Biochemist: The target is replication protein A 14 kDa subunit B from flowering plants, part of a complex that binds single-stranded DNA. Its sequence is: MDTSNPAVFVNMELLRMYVGRKVRAVIQVIRSEGGVIIGKSTDEQQLVIKGTPPSFPLTTFVEVIGIADSNQSIRAEIWTNFGDTFDTYAYNQLCQLANGEYKHLFL

The starting binder is an antibody Fv: VH: QVQLVQSGAEVKKPGASVKVSCKAFGYTFTKDSIHWVRQAPGQGLEWVGWIKPKDGRTNYAQKFQGRVTMTRDTSISTAYMELSRLRSDDTAVYYCARIRNTSFEFDIWGQGTMVTVSS VL: DIQMTQSPSSVSASVGDRVTIACRASESIFNSVNWYQQRPGKAPQLLIYAASKLQSGVPSRFSGSGSGTDFTLTINSLQPEDFATYYCQQALPVPYTFGGGTKLEIK

Folding the sequences together gives this model.
């Protein structure tokens, strides 16, 4: 197991600070269009997911891990289904913790 | 019939505050965010911010930070926008609008509330 | 913030004409563009969402196209009710921003 490059927990607000870095985010899948997936971030903004989608059907909520290739997009490498319900409020709290005083525990 | 109905026109002096209401009909108020957009006379559209009625979270455009407060009362399906320390350049029609998740489009707009700020 | 540059600022046309209105984003917004019509004294009304999708109840003479930074609204065979002001809007990141508007006037 390679843990040498952990993905930073982000929502849309935080994504801007990590362009070019490995990130992880949870999105609500909204639509697929033109080779990308448009999702709703946990902080209620559109987030663009690039990269080849997995062969399995996506659930409503999906975690993506990949490279932040702009301030509004992620080029996904790993996709994980989180089902049809998800606590977006709690996830945003996690993002704040992971990028605040407890940052060293997530890196 | 899905609609948003806003409070009536207001005339205010500089330095005062105004509170505009936006009542939702025909859909589950707590399901979709309410956004506020203003339009000065003869000018284009300017986004002010949003409120999520389910939990009261807000997001304000930087220009209005510190002067705008958005609230809601879910028991009467009503959103509010209050703008304080009014200036003459706050004279505008203020719209509320419902957002949809398909492309974050404003599919239903209130009729608008004219706020006039004059000395 | 993403600037939306809309052109022309006004156009004079006759019933039956074809009109094209352009909108350019200052950075890529993929297909996250919506188009609105506003008659004098009225609220804006949605015409096109996701760059090219026609809102329910909108006549088929309206169409949208584009992706990335360059978008167009086309009105085929203008009708008397089409003389209004048109706005594009980006919906990718907050603050959401609108084009400056295109006033379509009868010749």
């Amino acid at each position: 197991m390679d843990t040498s490059n952990p993905a930073v927990f982000v929502n849309m607000e935080l994504l801007r600070m990590y362009v070019g870095r490995k990130v992880r985010a949870v999105i609500q899948v909204i639509r697929s269009e033109g080779g990308v997936i448009i999702g709703k971030s946990t902080d209620e903004q559109q987030l663009v997911i690039k990269g080849t989608p997995p062969s399995f059907p996506l659930t409503t909520f999906v975690e993506v891990i990949g490279i932040a290739d702009s301030n509004q997009s992620i080029r996904a490498e790993i996709w994980t289904n989180f089902g049809d319900t998800f606590d977006t409020y709690a996830y945003n709290q996690l993002c704040q913790l992971a990028n605040g005083e407890y940052k060293h525990l997530f890196l | 019939q899905v609609q948003l109905v806003q409070s009536g026109a207001e005339v205010k002096k500089p330095g005062a505050s105004v509170k505009v209401s936006c009542k939702a009909f025909g859909y589950t108020f707590t399901k979709d965010s309410i956004h506020w957009v203003r339009q000065a006379p003869g000018q284009g559209l300017e986004w002010v911010g949003w409120i999520k009625p389910k939990d009261g979270r807000t997001n304000y455009a930087q220009k209005f930070q510190g002067r705008v407060t958005m609230t809601r009362d879910t028991s009467i399906s009503t959103a509010y926008m209050e703008l304080s320390r009014l200036r003459s350049d706050d004279t505008a029609v203020y719209y509320c609008a419902r957002i949809r998740n398909t492309s974050f489009e404003f599919d239903i707009w209130g009729q608008g509330t004219m706020v006039t700020v004059s000395s | 913030d993403i600037q939306m540059t809309q052109s022309p600022s006004s156009v004079s046309a006759s019933v039956g004409d074809r009109v094209t209105i352009a909108c350019r984003a200052s950075e890529s917004i993929f297909n996250s563009v919506n188009w609105y019509q506003q008659r004098p004294g009225k609220a804006p009304q949605l015409l096109i969402y996701a760059a090219s999708k026609l809102q329910s109840g909108v006549p088929s003479r309206f169409s949208g196209s584009g992706s990335g930074t360059d978008f167009t609204l086309t009105i085929n065979s203008l009708q008397p009710e089409d003389f209004a002001t048109y706005y594009c809007q980006q919906a990718l990141p907050v603050p959401y921003t609108f084009g400056g508007g295109t006033k379509l006037e009868i010749k």

Where does it sit?

Structural biologist: On a mostly polar patch of strands that includes the target's R31, E33, K40 and E44 through V48, with Q72 in a nearby loop. Numbering runs sequentially along each chain, not by an antibody scheme. All structures and outcomes here are computed rather than measured, and real binding may differ.

Biochemist: Heavy-chain S103, in CDR-H3, grazes the target's R31 and Q46. Is S103I likely to reinforce the interaction?

Structural biologist: No, it is predicted to undermine it. The mutant has no reliable pose, so I can only infer that a larger, branched side chain fits poorly here.

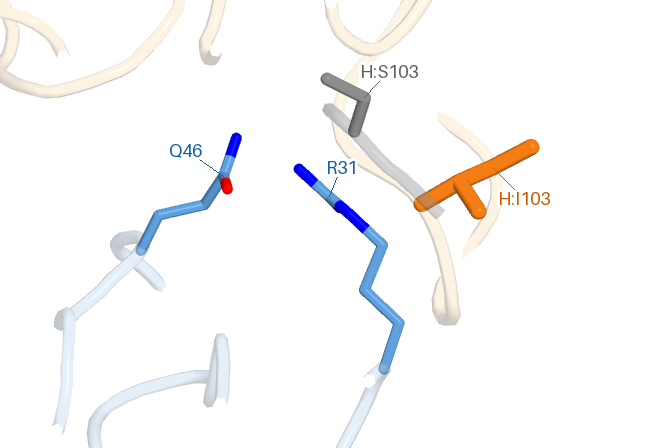
Heavy-chain S103I laid onto the parent's pose, with the old side chain gray, the new one orange, and target R31 and Q46 blue. Here and below, any dashes link polar atoms that lie close in one sampled model; the text goes by what most predictions agree on, which may be fewer bonds.

Biochemist: Light-chain V94, in CDR-L3, rests against target Q45 and forms a backbone hydrogen bond with it. What does V94S do to affinity?

Structural biologist: Predicted affinity decreases, and the pose is uncertain. Serine is smaller and polar, so it probably offers Q45 less surface to lie against.

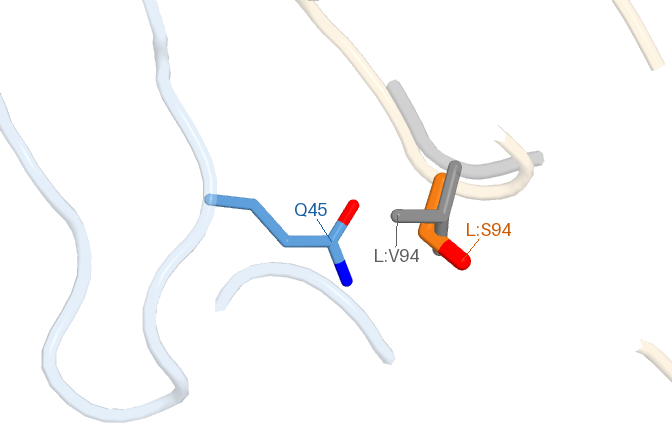
Light-chain V94S beside target Q45.

Biochemist: Light-chain Y96, in the same loop, only brushes target E44. Is Y96P predicted to be the better binder?

Structural biologist: No, it is predicted to be far worse, with no dependable pose. So faint a contact doesn't explain that. Proline may distort the loop, or the lost ring may support the pairing of the two chains.

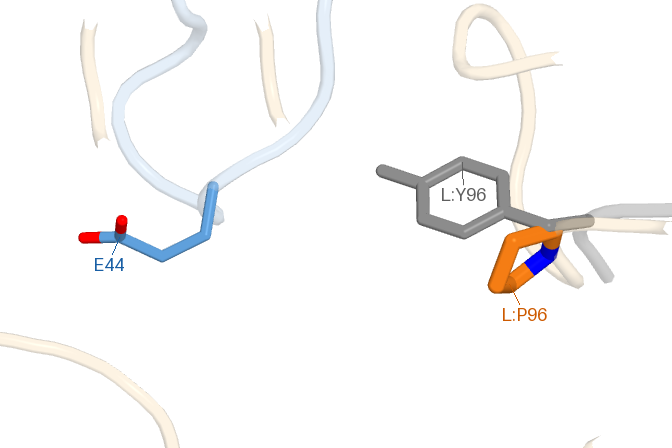
Light-chain Y96P near target E44.

Biochemist: Light-chain P93, also in CDR-L3, just reaches target Q45. Where does P93Q stand relative to the parent?

Structural biologist: Far ahead in the predictions, so it becomes the parent. The glutamine hydrogen-bonds to target R16. Heavy-chain N101 swaps its hydrogen bond to target K40 for a backbone one, heavy-chain S103 adds another, and heavy-chain F104 meets target I30. Heavy-chain T102 and light-chain N31 lose their bonds to target R31. The gain may reflect this wider resettling more than any need for glutamine itself.

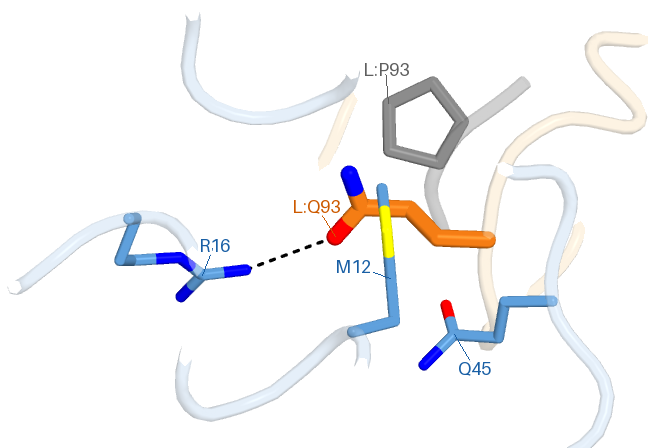
Light-chain P93Q with target M12, R16 and Q45.

Biochemist: In this parent, heavy-chain R57 of CDR-H2 lies against target Y89. In which direction does R57L push binding?

Structural biologist: Sharply downward, as modelled. Leucine finds no steady contact, although heavy-chain K52 gains a hydrogen bond to target T88. Arginine's reach and positive charge probably suit this area, close to the target's acidic D43 and E44.

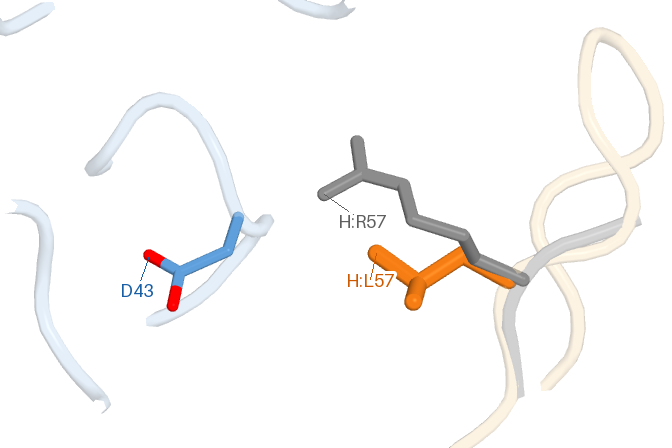
Heavy-chain R57L near target D43, with the parent laid onto the mutant's pose.

Biochemist: Heavy-chain K52, in the same loop, presses against target E44 and forms a salt bridge with it. Is K52G likely to strengthen the interaction?

Structural biologist: No, it is expected to weaken it greatly, and no clear pose emerges. Glycine supplies neither the charge nor the packing surface, which is the likely cause.

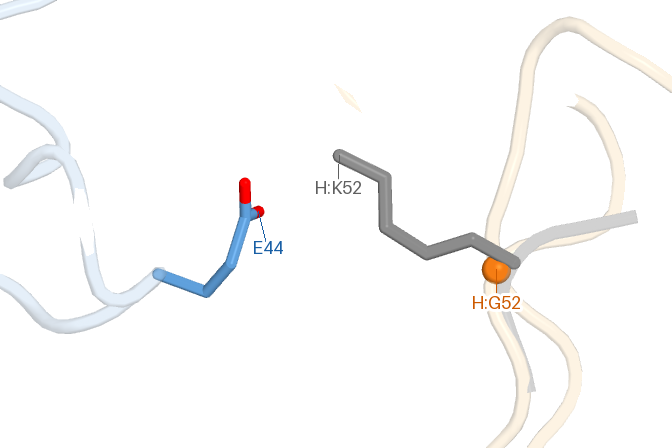
Heavy-chain K52G laid onto the parent's pose, beside target E44.

Biochemist: And how is affinity affected by K52E, which puts an acid in place of that same heavy-chain salt-bridge partner?

Structural biologist: Computed affinity falls steeply, again without a trustworthy pose. Glutamate would probably repel target E44. Together, the two replacements suggest that this position needs its positive charge.

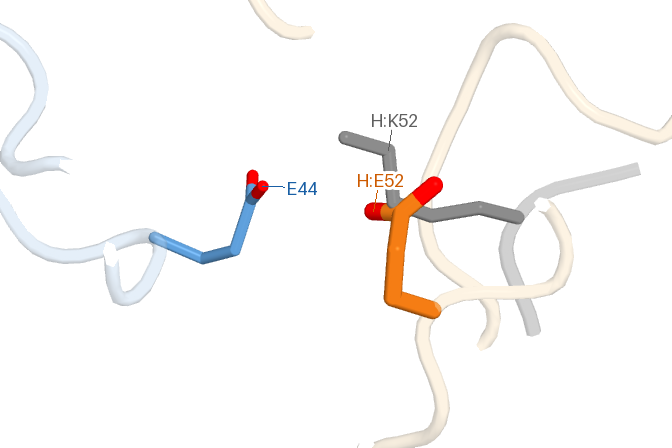
Heavy-chain K52E beside target E44.

Biochemist: Heavy-chain T102, in CDR-H3, now skims the target's Q28 and I30. Is T102V predicted to bind better?

Structural biologist: No, the prediction is much worse, and the mutant cannot be placed with confidence. Those light contacts don't account for it. Valine has nearly threonine's shape, so the hydroxyl may matter, perhaps for the loop's conformation.

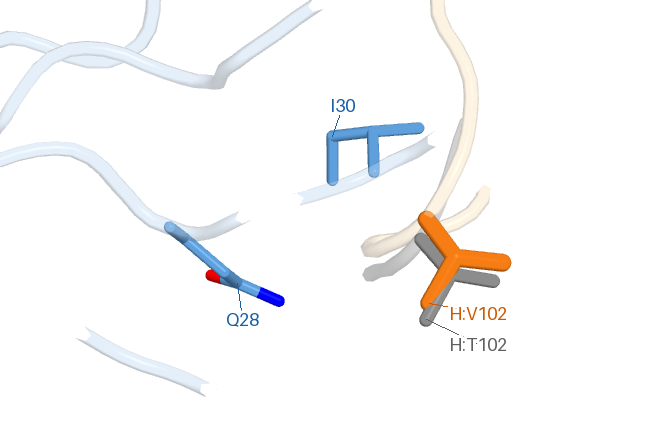
Heavy-chain T102V with target Q28 and I30.

Biochemist: Heavy-chain S103 now has a backbone hydrogen bond to target K40. Where does S103T stand against the parent?

Structural biologist: Far behind in predicted binding, with its pose unresolved. Threonine keeps a hydroxyl but, like isoleucine, branches next to the backbone. I infer that the loop needs a small, unbranched residue here.

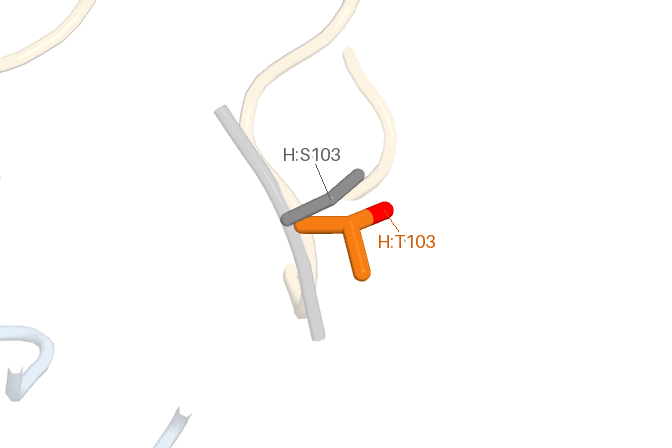
Heavy-chain S103T, with no target residue close enough to be drawn.

Biochemist: Light-chain V94 holds target Q45 through a backbone hydrogen bond in this parent. Which way does V94F move binding?

Structural biologist: Upward in the predictions, and this mutant is the new parent. Phenylalanine keeps the bond and adds packing against Q45. Heavy-chain R57 also gains a salt bridge with target E44 and hydrogen bonds to the target's T88 and T42 backbone. Given the serine result, a broad nonpolar surface probably helps seat this loop.

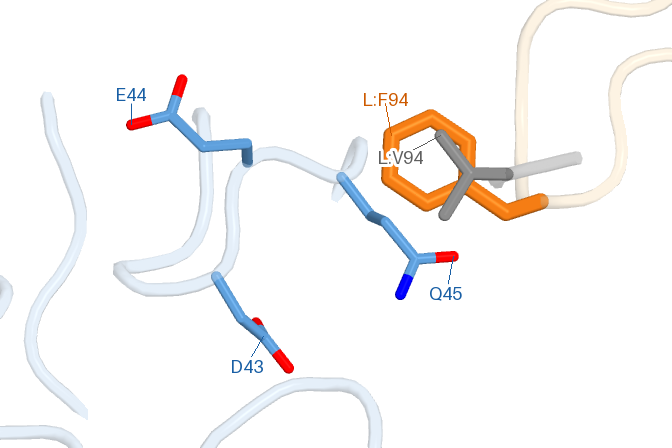
Light-chain V94F with target D43, E44 and Q45.

Biochemist: Light-chain L92, in CDR-L3, leans on the target's Q46 and Q72 and shares a backbone-to-backbone hydrogen bond with Q46. Is L92M likely to reinforce the interaction?

Structural biologist: Yes, it is predicted to, and the replacement is carried forward. Methionine lies against the same two glutamines. No added contact explains the gain, though a flexible, unbranched side chain may fit them more easily.

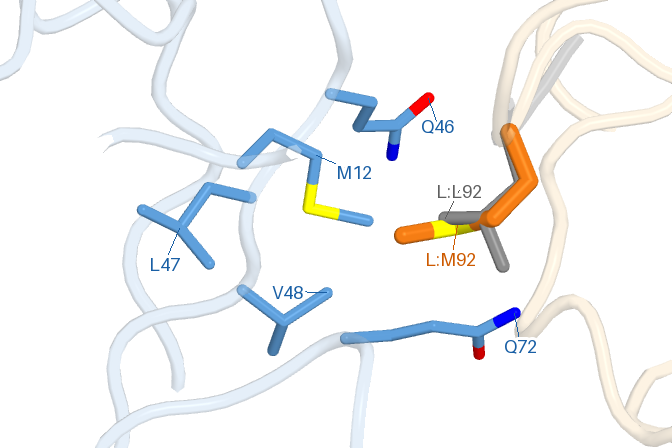
Light-chain L92M among target M12, Q46, L47, V48 and Q72.

Biochemist: Light-chain Q93 now makes only glancing contact with the target's M12, Q45, N71 and Q72. Is the reversal, Q93P, predicted to be the better binder?

Structural biologist: No, it is predicted to be comparable, so the parent keeps glutamine. Proline just grazes target Q45. With both neighbors replaced and the bond to target R16 already absent, this position seems to matter less. A replacement's value can depend on its surroundings.

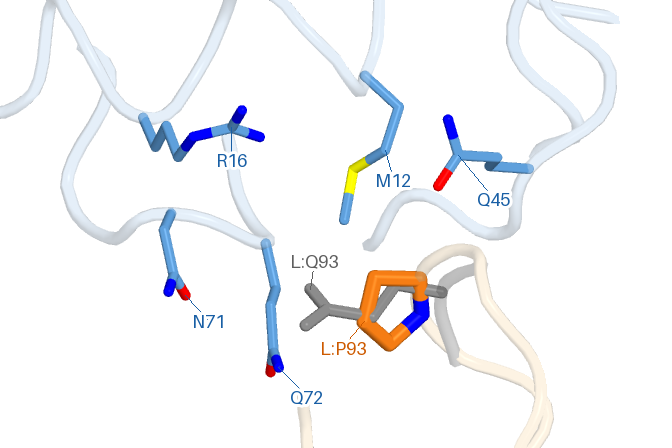
Light-chain Q93P with target M12, R16, Q45, N71 and Q72.

Biochemist: Light-chain N31, in CDR-L1, hydrogen-bonds to target E33. Where does N31D rank against the parent?

Structural biologist: Level in modelled binding, so asparagine stays. Aspartate forms a salt bridge with target R31 but sits close to the negative E33, and the two effects may cancel. Light-chain M92 also picks up a backbone-to-backbone bond with target Q46.

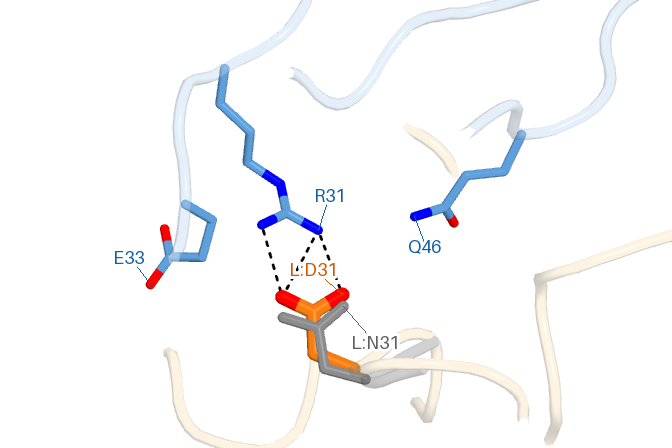
Light-chain N31D with target R31, E33 and Q46.

Biochemist: Next door, light-chain S32 hydrogen-bonds to target Q46. In which direction does S32L push binding?

Structural biologist: Steeply downward, by prediction. Leucine contacts the target's I38 and V48, and the pose shifts. Heavy-chain W50 moves from target E44 to Q45, heavy-chain K54 takes over the E44 salt bridge from K52, and heavy-chain R57 trades its bond to target T42 for a salt bridge with D43. Leucine cannot make serine's side-chain hydrogen bond, and its bulk probably displaces the binder.

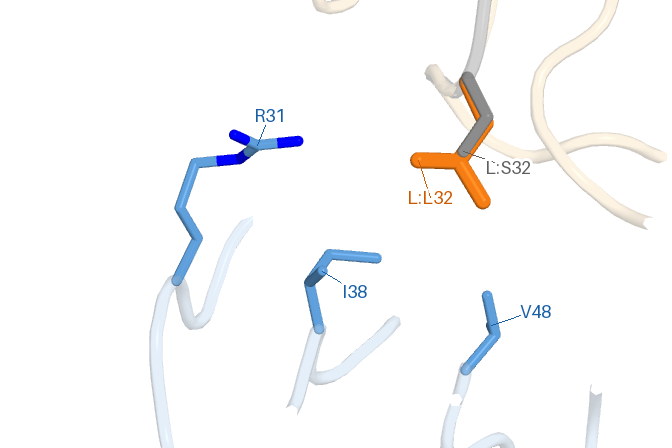
Light-chain S32L near target R31, I38 and V48, with the parent laid onto the mutant's pose.

Biochemist: Light-chain I29, also in CDR-L1, scarcely reaches target Q72. Is I29M likely to strengthen the interaction?

Structural biologist: No, it is expected to leave it much as it is, and the parent stands. Methionine meets Q72 just as lightly. Light-chain M92 gains the backbone bond with target Q46, without evident benefit.

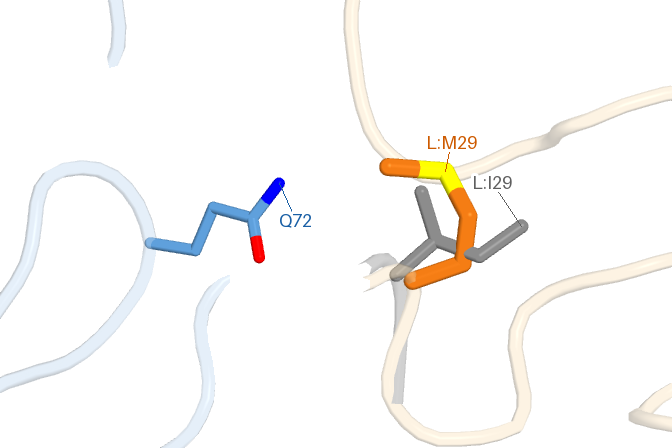
Light-chain I29M near target Q72.

Biochemist: What does a polar replacement at that marginal contact, light-chain I29N, do to affinity?

Structural biologist: Nothing discernible in the predictions, so isoleucine stays. Asparagine also only brushes target Q72, suggesting that this side chain contributes little to the interface.

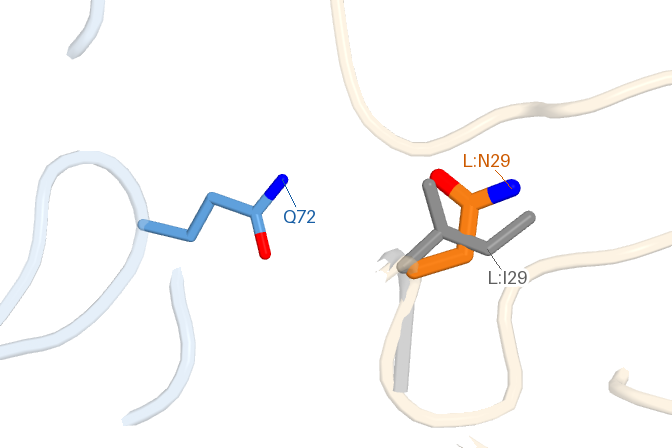
Light-chain I29N near target Q72.

Biochemist: Which design ranks best overall?

Structural biologist: The one carrying light-chain L92M, P93Q and V94F. It has a confidently modelled interface and is predicted to bind far better than the start. Its sequence is: VH: QVQLVQSGAEVKKPGASVKVSCKAFGYTFTKDSIHWVRQAPGQGLEWVGWIKPKDGRTNYAQKFQGRVTMTRDTSISTAYMELSRLRSDDTAVYYCARIRNTSFEFDIWGQGTMVTVSS VL: DIQMTQSPSSVSASVGDRVTIACRASESIFNSVNWYQQRPGKAPQLLIYAASKLQSGVPSRFSGSGSGTDFTLTINSLQPEDFATYYCQQAMQFPYTFGGGTKLEIK

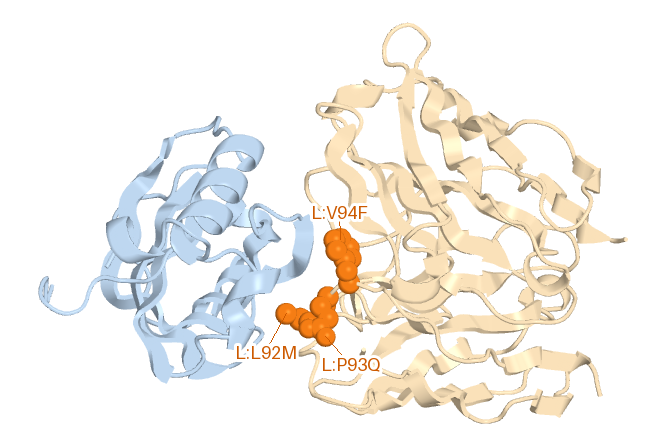
The final complex, with the target pale blue, the binder pale orange, and the side chains that differ from the start as orange spheres.

Biochemist: So what does this target want from a binder?

Structural biologist: The predictions favor a hold centered on the target's K40 and E44 through Q46. Around E44, they favor positive side chains at heavy-chain 52 and 57, alongside the ring of heavy-chain W50. K40 is held by the CDR-H3 backbone, where small, polar heavy-chain T102 and S103 are preferred, while heavy-chain F104 covers the target's I30, I38, K40 and Q46.

Along the target's glutamines, they favor an aromatic ring at light-chain 94, flexible methionine at light-chain 92 and a small hydrogen-bonding residue at light-chain 32. Light-chain 29, 31 and 93 tolerate the alternatives considered in the final setting. The predictions argue against removing or reversing the positive charges facing target E44, losing the hydroxyl at heavy-chain 102, branching at heavy-chain 103, bulk at light-chain 32, serine at light-chain 94 and proline at light-chain 96.